The target is a DNA-binding transcriptional MerR regulator from Rhodospirillales.

Target sequence: MKLLDIGEVAEISGLRPSALRHYEEVGLITSVARRGLRRVFPPEVLLQLNLIAMGKAAGFSLDEIAGMFGRNGLPDLPRATLEEKALELEQQIRKLTALRDTLRHVAHCRAPSHMECPKFRRLVSLAGRKAAKSGGKRRKRVAVKRAVRR

Starting nanobody, numbered sequentially along the chain: DVQLVESGGGLVQPGGSLRLSCAYSGSGIIFLSADWYRQAPGKERELVAGILVGDPGYADSTNYADSVKGRFTISRDSAKNTVYLQMNSLKPEDTAVYYCNAVFRRGYLSRRYWGQGTQVTVSS

Structure prediction before any mutation:
Amino acid sequence: MKLLDIGEVAEISGLRPSALRHYEEVGLITSVARRGLRRVFPPEVLLQLNLIAMGKAAGFSLDEIAGMFGRNGLPDLPRATLEEKALELEQQIRKLTALRDTLRHVAHCRAPSHMECPKFRRLVSLAGRKAAKSGGKRRKRVAVKRAVRR
Amino acid sequence: DVQLVESGGGLVQPGGSLRLSCAYSGSGIIFLSADWYRQAPGKERELVAGILVGDPGYADSTNYADSVKGRFTISRDSAKNTVYLQMNSLKPEDTAVYYCNAVFRRGYLSRRYWGQGTQVTVSS
């Protein structure tokens, strides 16, 4: 029932006041007044911040999160969009699972050194391949590094 | 959709009075606060007065710019969905376009809205 100043919202939500100001600037939350220089919010802002945090944890951008809410402020997310995010997360889980399994193999490998372990060498090769693909976000050069095969 | 419509502006002589109205409408909205701003030609928009809805059982909170304190009164009538600015002892420097700005909650979200403005001219 009581209005919350930006410091109280920050304490309860675990967000920094600068993040809360940014969320208001981009229209995700709205203060209702000021007490002195401090912005004050209705307590409903805490649910809104929880919804924002959930969207961020699922890999949505702030623009995508802003589009989740219908005219009445209730969540209204396209089901196809949810399925797309679930598939992206599934792919990440597969990659991390493969990495975990490789690390466990290397931990128990009897090879005299890690560079003599075939699975470790494959892991090193794949890491170079991934770095080359990630480096392509500055505009992939056509001669994308031979590291994809190396 | 939320609408704010200002009215009550006009031409008045120095020392006169006007009452501005900001009528609001929208499905499923709860009124939380309003401000009156004004902008004179060539000047930046400035806050004139604000009203914040009080907690249940408590009065609304109001605030005023120093330049209007004692001459202007902000109030509301929830039955009419309207916020008022009573302007007394008007001076030529009060000449401006006056804007209503209000915050409404719908469901889990609060949004801020602006009206189109109403002209107030204080001239002899």
């Amino acid at each position: 029932m009581k209005l919350l100043d930006i410091g109280e919202v920050a304490e309860i939500s675990g967000l920094r006041p600068s993040a809360l100001r940014h969320y208001e600037e981009v229209g995700l939350i709205t203060s209702v007044a000021r007490r002195g220089l401090r912005r004050v919010f209705p307590p409903e802002v805490l649910l809104q911040l929880n919804l924002i945090a959930m969207g961020k944890a699922a890999g949505f951008s702030l623009d995508e999160i802003a589009g989740m809410f219908g005219r009445n402020g209730l969540p209204d997310l396209p089901r196809a969009t949810l399925e797309e995010k679930a598939l992206e997360l599934e792919q990440q889980i597969r990659k991390l699972t493969a990495l975990r399994d490789t690390l466990r193999h290397v931990a128990h490998c009897r090879a005299p050194s890690h560079m003599e372990c075939p699975k470790f060498r494959r892991l090193v090769s794949l890491a170079g391949r991934k770095a080359a693909k990630s480096g392509g976000k500055r505009r992939k050069r056509v001669a994308v590094k031979r590291a994809v095969r190396r | 959709d939320v609408q704010l419509v200002e009215s009550g502006g006009g031409l008045v002589q120095p020392g006169g009075s006007l009452r501005l109205s900001c009528a609001y409408s929208g499905s499923g909205i709860i009124f939380l606060s309003a401000d009156w701003y004004r902008q004179a030609p060539g000047k930046e928009r400035e806050l004139v007065a604000g009203i914040l809805v009080g907690d249940p059982g408590y009065a609304d909170s109001t605030n005023y710019a120093d330049s209007v304190k004692g001459r202007f009164t902000i109030s509301r009538d929830s039955a009419k969905n309207t916020v008022y600015l009573q302007m007394n002892s008007l001076k030529p420097e009060d000449t401006a376009v006056y804007y209503c700005n209000a915050v409404f909650r719908r469901g889990y979200l609060s949004r801020r809205y602006w009206g189109q403005g109403t002209q107030v001219t204080v001239s002899s």

All structures and binding effects described here are computed predictions, not measurements.

The first mutant, Gly107Leu/Leu109Asn/Ser110Leu in the binder's CDR3, produces weaker predicted binding than the starting design. It removes a flexible glycine and redistributes the loop's hydrophobic side chains. Neither design can be placed reliably on the target, so contacts cannot explain the loss.

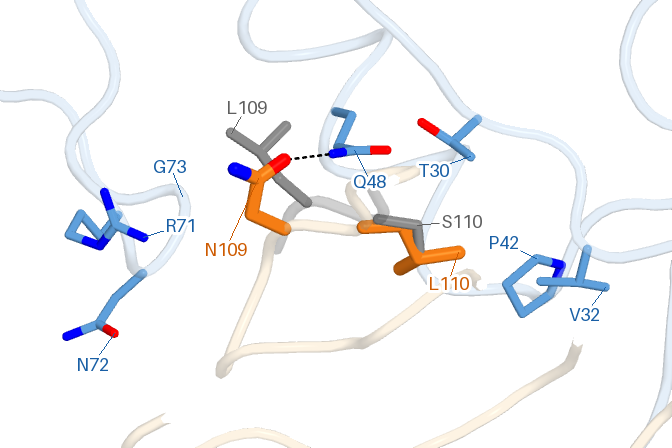
Leu109Asn and Ser110Leu, with old side chains in gray, new ones in orange and target residues, including Pro42, Gln48 and Gly73, in blue. The close-ups each come from a single predicted structure, whose polar contacts are dashed; the text follows the consensus of the predictions, so the two can differ.

One would expect Leu32Ser/Asp55Ser/Pro56Met to bind more weakly than the starting design. CDR1 loses a hydrophobic side chain, while CDR2 gives up a charge and a rigid proline. The binding mode remains unresolved, and the changes are discarded.

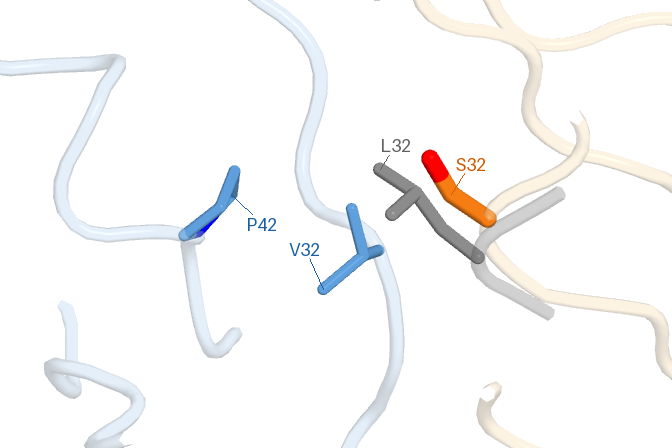
Leu32Ser beside target Val32 and Pro42.

For Leu32Tyr/Leu52Ile/Arg111Lys, the predicted effect on binding is about neutral. An aromatic ring enters CDR1 alongside conservative changes in CDR2 and CDR3, but no dependable interface emerges. The starting design is retained.

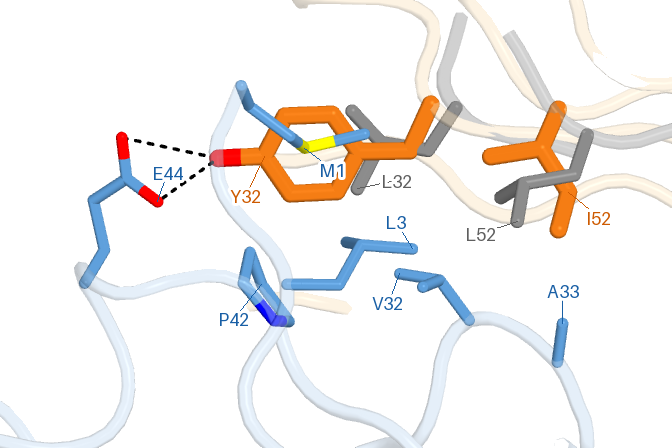
Leu32Tyr and Leu52Ile with target Leu3, Val32, Ala33, Pro42 and Glu44.

Asp55Ile/Pro56Trp/Arg106Ile yields weaker computed binding than the starting design. Both CDR2 and CDR3 become more hydrophobic without the binder finding a definite site, which suggests that added nonpolar surface is not enough.

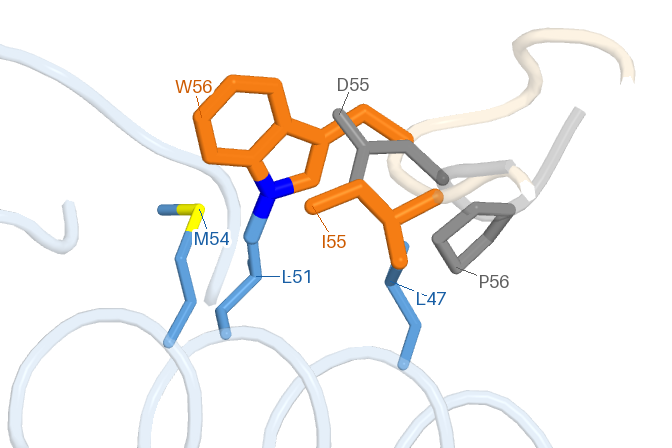
Pro56Trp and Asp55Ile near target Leu47, Leu51 and Met54, with the old binder superimposed on the new pose.

The Arg106Tyr/Tyr108Arg mutant is expected to bind less tightly than the starting design. It swaps a positive charge and an aromatic ring within CDR3. Since composition is unchanged, their order presumably matters, although there are no trustworthy contacts to show why.

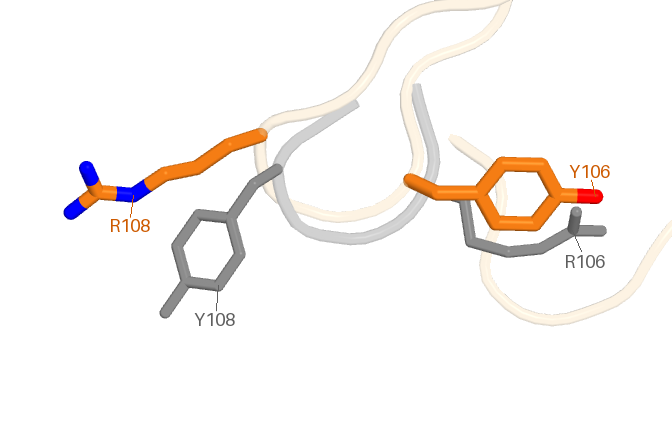
Tyr108Arg and Arg106Tyr, with the old binder superimposed on the new pose and no target residue near enough to draw.

With Ser33Leu/Pro56Phe, the predicted binding outlook is negative. Larger hydrophobic side chains in CDR1 and CDR2 leave the binder's placement uncertain, and the starting design remains the best design so far.

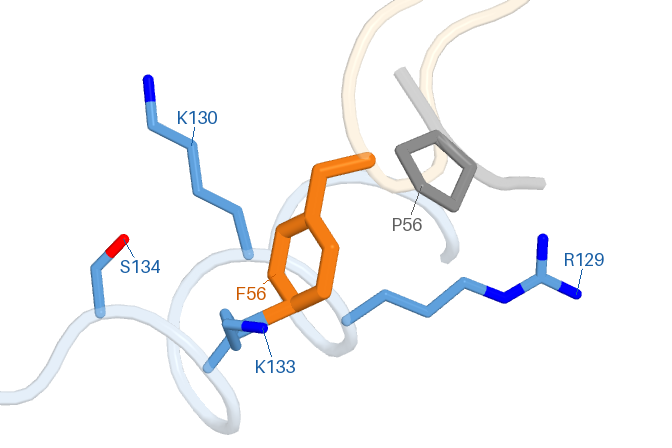
Pro56Phe near target Arg129, Lys130, Lys133 and Ser134, with the old binder superimposed on the new pose.

Arg105Gln/Tyr108Phe/Leu109Phe gives weaker modelled binding than the starting design and is set aside. CDR3 loses a charge and a hydroxyl group and gains an aromatic ring. Without a credible model of the complex, the cause stays open.

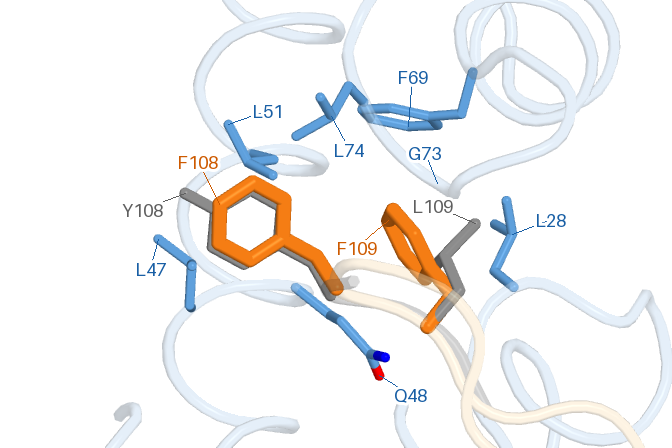
Leu109Phe and Tyr108Phe with target Leu47, Gln48, Leu51, Phe69 and Leu74.

One would expect Gly107Asn/Leu109Phe to bind more tightly than the starting design, and it becomes the best design so far. The binder now takes up a well-defined position. Its Phe109 rests against target Gln48 and Leu51 on a helix and Phe69, Gly73, Leu74 and Pro75 in a loop, a largely hydrophobic patch suited to an aromatic ring. Binder Asn107 hydrogen-bonds to the backbone of target Asn72 and lies against Gly73 and Leu74. Phe109 also appears in the preceding, unfavorable mutant, so any benefit from it seems to depend on the rest of CDR3.

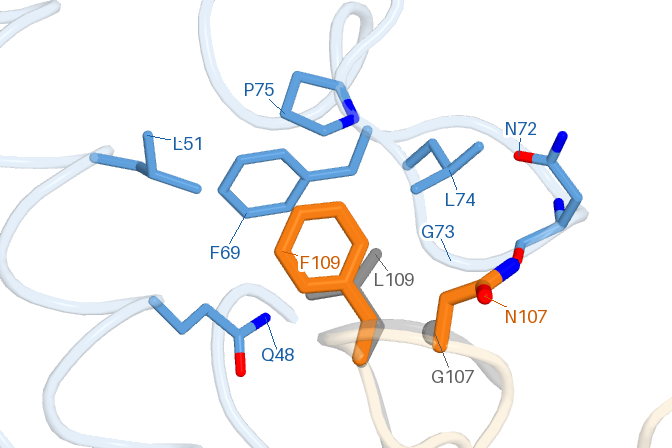
Leu109Phe and Gly107Asn with target Gln48, Leu51, Phe69 and Asn72 through Pro75.

Adding Leu32Tyr/Phe104Val/Arg111His produces tighter predicted binding, and all three changes are carried forward. In CDR1, Leu32 touches only target Val32, whereas Tyr32 also reaches Leu3, Pro42 and Glu44, hydrogen-bonding to the last. In CDR3, Arg111 hydrogen-bonds to the backbone of target Phe69 and Gly70; His111 keeps the Gly70 bond, adds one to Arg71 and rests against Phe69 and Arg71. Binder position 104 makes no lasting contact in either form.

Elsewhere, binder Asp55 gains a salt bridge to target Arg35 and a hydrogen bond to the Leu3 backbone, and binder Phe109 reaches target Leu47. Binder Leu52 and Arg106 lose some contacts. Tyr32 is a plausible contributor, but it is not tested alone, and the earlier mutant containing it is about neutral.

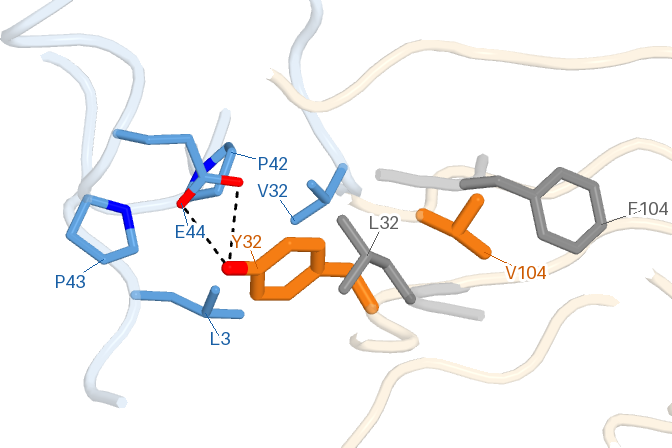
Leu32Tyr and Phe104Val with target Leu3, Val32, Pro42, Pro43 and Glu44.

For Val103Ile/Tyr108Phe/Phe109Leu, the computed binding outlook is strongly negative against the best design so far. Before the changes, binder Val103 touches target Thr30 and Val32, binder Tyr108 lies against target Leu47 and Leu74, and binder Phe109 occupies the hydrophobic patch. Afterwards, the complex is no longer well defined. Losing the ring at 109 may contribute, as may the added bulk at 103 or the missing hydroxyl at 108.

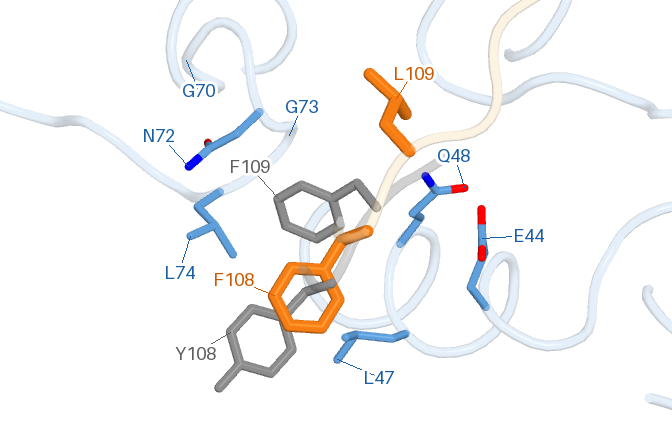
Phe109Leu and Tyr108Phe with target Leu47, Gln48, Gly73 and Leu74.

Ser110Phe/Tyr113Met is expected to bind far more weakly than the best design so far. In CDR3, Ser110 only grazes target Pro42 and Glu44, while Tyr113 lies along target Arg71 and hydrogen-bonds to its backbone. The mutant cannot be positioned reliably. Phenylalanine may be too large at 110, and methionine lacks both the ring and the hydroxyl of tyrosine.

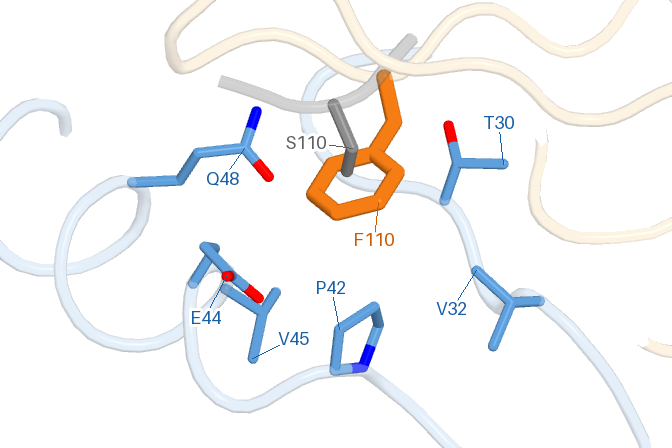
Ser110Phe among target Thr30, Val32, Pro42, Glu44, Val45 and Gln48.

The predicted outlook for Tyr32Leu/Asn107Gly/His111Lys is a large loss of binding, so it is not kept. It restores the starting residues at 32 and 107 and leaves no clear binding mode. Leucine cannot reproduce the hydrogen bond from Tyr32 to target Glu44, and the other changes replace side chains that hold the target's Phe69 to Leu74 stretch. Both parts of the site may therefore suffer at once.

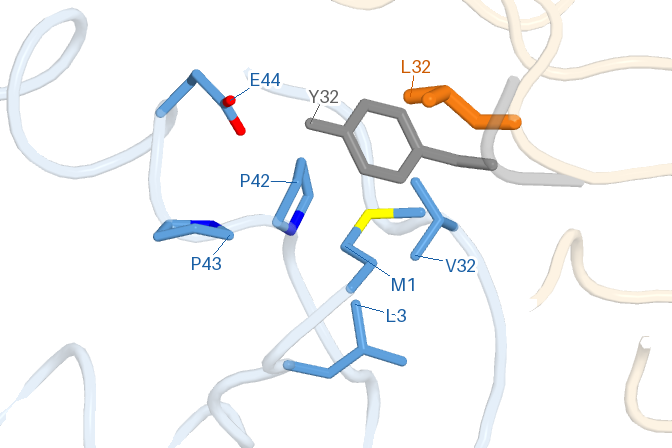
Tyr32Leu with target Leu3, Val32, Pro42, Pro43 and Glu44.

Tyr58Lys/Arg106Ser/Asn107His brings tighter modelled binding and becomes the best design so far. Binder Arg106 only brushes target Asn72 and Gly73, whereas the short Ser106 hydrogen-bonds to the Asn72 backbone. Binder His107 gives up the bond that Asn107 makes to that backbone but stays against target Gly73 and Leu74. The bond thus moves one residue along CDR3.

Binder Tyr32 also gains contact with target Pro43, and binder His111 gains a hydrogen bond to the backbone of target Phe69. Position 58 in CDR2 has no persistent contact before or after. A better overall fit is a reasonable inference, though no single change can be credited.

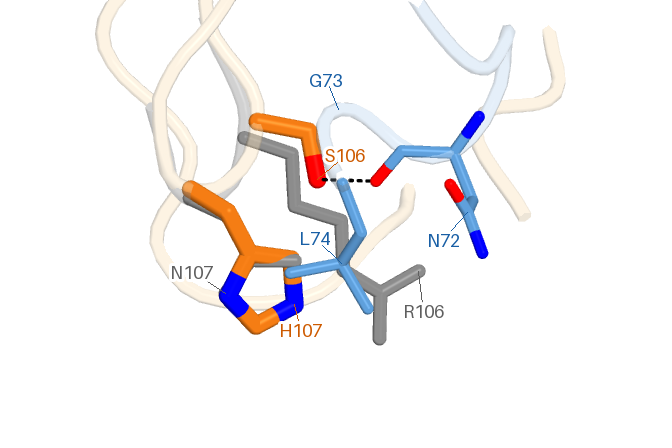
Asn107His and Arg106Ser beside target Asn72, Gly73 and Leu74.

One would expect Phe109Leu/His111Arg, which restores two starting residues, to bind more weakly than this new best design so far. Binder Leu109 keeps the backbone hydrogen bond to target Gly73 and most of the hydrophobic patch, trading Leu74 for Leu47. Binder Arg111 still bonds to target Gly70 but loses the histidine's contacts with Phe69 and its hydrogen bond to Arg71. Binder His107, Arg112 and Tyr113 also lose contacts with this target loop, suggesting that one or both rings help to seat their neighbors.

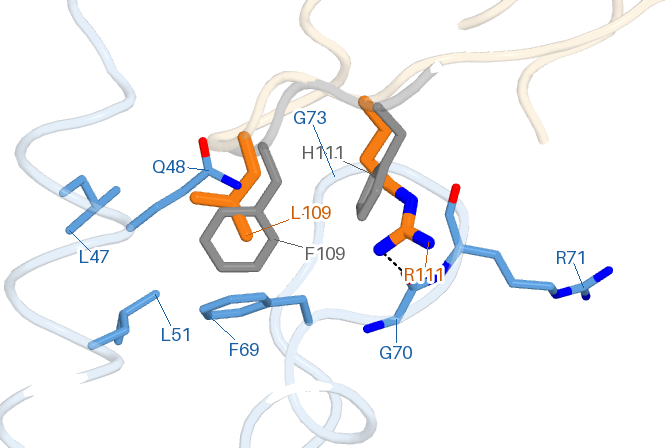
Phe109Leu and His111Arg with target Leu47, Gln48, Leu51, Phe69, Gly70 and Arg71.

For His107Gly/His111Lys, the predicted effect on binding is strongly negative, and both histidines are retained. Binder Gly107 loses the contacts with target Gly73 and Leu74 and merely skims Asn72. Binder Lys111 replaces the histidine's hydrogen bonds with glancing contacts to target Thr30, Gly70 and Arg71. Binder Ser106 and Arg112 lose their bonds to the target loop, and binder Phe109 parts from target Leu74. A more flexible backbone and a mobile positive charge near target Arg71 may together loosen CDR3.

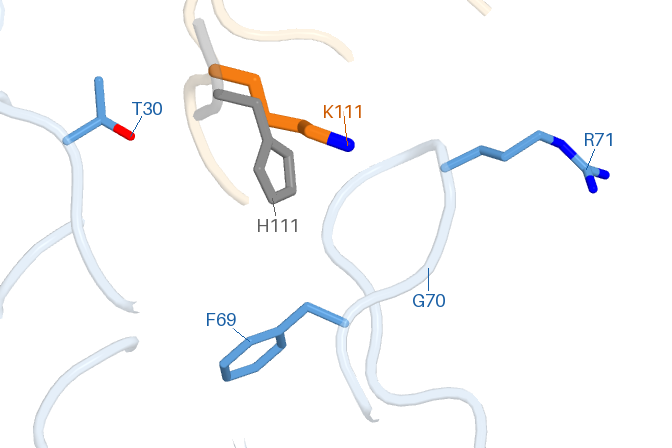
His111Lys with target Thr30, Phe69, Gly70 and Arg71.

Tyr32Ser/Leu52Phe/Arg105Gly produces far weaker predicted binding than the best design so far. Serine is too short to cover the surface that Tyr32 spans, and glycine removes the side chain of binder Arg105, which lies against target Glu44. In CDR2, phenylalanine may crowd the spot where Leu52 meets target Leu3 and Ala33. These remain conjectures because the mutant has no dependable placement.

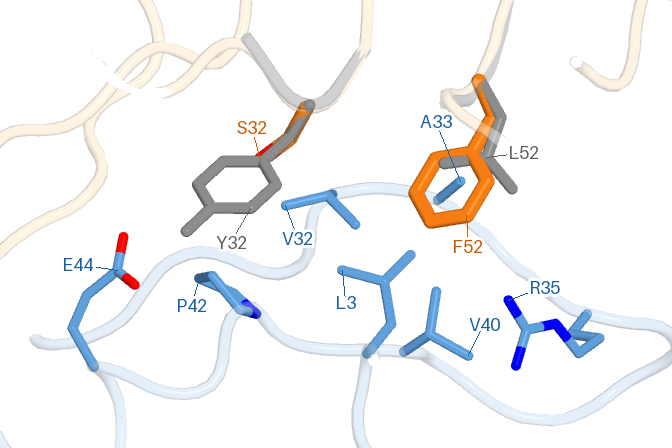
Tyr32Ser and Leu52Phe near target Leu3, Val32, Ala33 and Glu44, with the mutant superimposed on the earlier design's pose.

Ser110Asp/Arg112Ile is expected to bind much more weakly than the best design so far. In that design, binder Ser110 hydrogen-bonds to target Glu44, so an aspartate would probably bring like charges together. Binder Arg112 bonds to the backbone of target Ser31, which an isoleucine side chain cannot do. Either change could explain why the mutant lacks a defined binding mode.

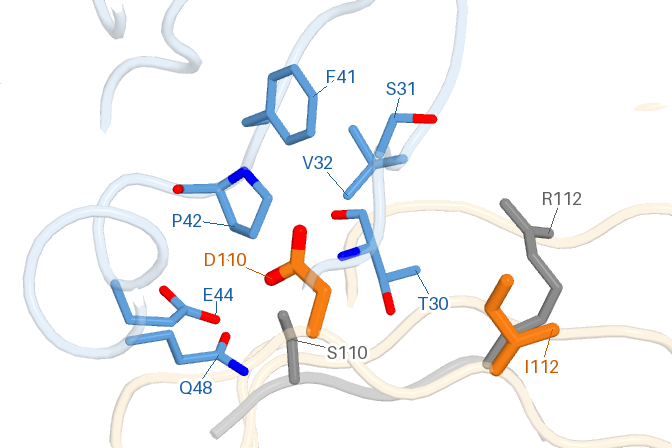
Arg112Ile and Ser110Asp near target Thr30, Ser31, Pro42 and Glu44, with the mutant superimposed on the earlier design's pose.

With Asp55Pro/Pro56Ala/Arg112Asn, the computed outlook is a large loss of binding. Binder Asp55 touches target Lys2, bonds to the Leu3 backbone and pairs with Arg35, while binder Pro56 rests on target Met1. Neither replacement keeps a stable contact. Binder Asn112 retains its backbone bond to target Arg71 but exchanges the Ser31 bond for one to Arg34. Losing the CDR2 contacts probably matters, although their effect cannot be separated from the change at 112.

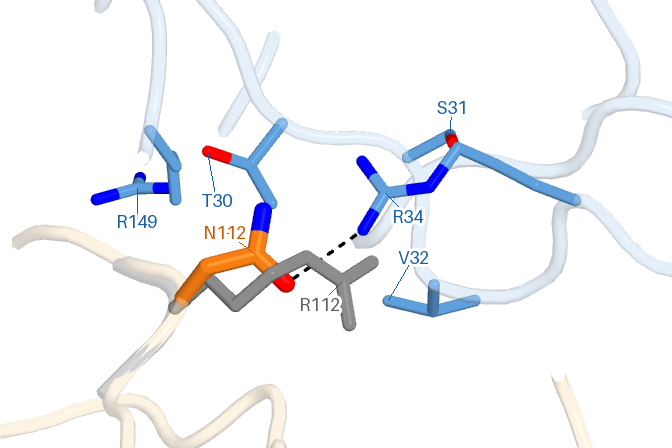
Arg112Asn with target Thr30, Ser31, Val32, Arg34 and Arg149.

The best design overall is therefore Leu32Tyr/Tyr58Lys/Phe104Val/Arg106Ser/Gly107His/Leu109Phe/Arg111His. It is predicted to bind far better than the starting nanobody, through a confidently modelled interface.

Final sequence: DVQLVESGGGLVQPGGSLRLSCAYSGSGIIFYSADWYRQAPGKERELVAGILVGDPGKADSTNYADSVKGRFTISRDSAKNTVYLQMNSLKPEDTAVYYCNAVVRSHYFSHRYWGQGTQVTVSS

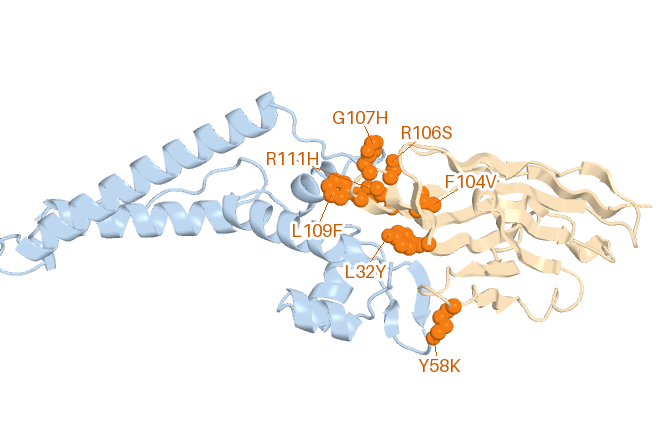
The whole final complex, with the target in pale blue, the binder in pale orange and side chains that differ from the start as orange spheres.

The predictions favor a binder whose CDR3 follows the target loop from Phe69 to Pro75, bonding to its backbone and covering the adjoining hydrophobic patch. The preferred binder residues are phenylalanine at 109 for that patch, histidine at 111 for target Phe69 through Arg71, a small polar residue at 106, and histidine or asparagine at 107 against target Gly73 and Leu74. Binder Tyr108, Arg112 and Tyr113 add further hydrogen bonds along the loop.

Beyond it, the models favor tyrosine at binder position 32, combining nonpolar contact with a hydrogen bond to target Glu44, and a small hydroxyl side chain at 110 for the same glutamate. In CDR2, they favor an acidic residue at 55 facing target Arg35, flanked by the nonpolar Leu52 and Pro56.

Once this interface forms, the predictions disfavor mutants that shrink 32 or 109, return 107 to glycine, put a long positive side chain at 111, add bulk or negative charge at 110, or remove the charges at 55 and 112. Every mutant combines several changes, so these preferences are best supported as a set.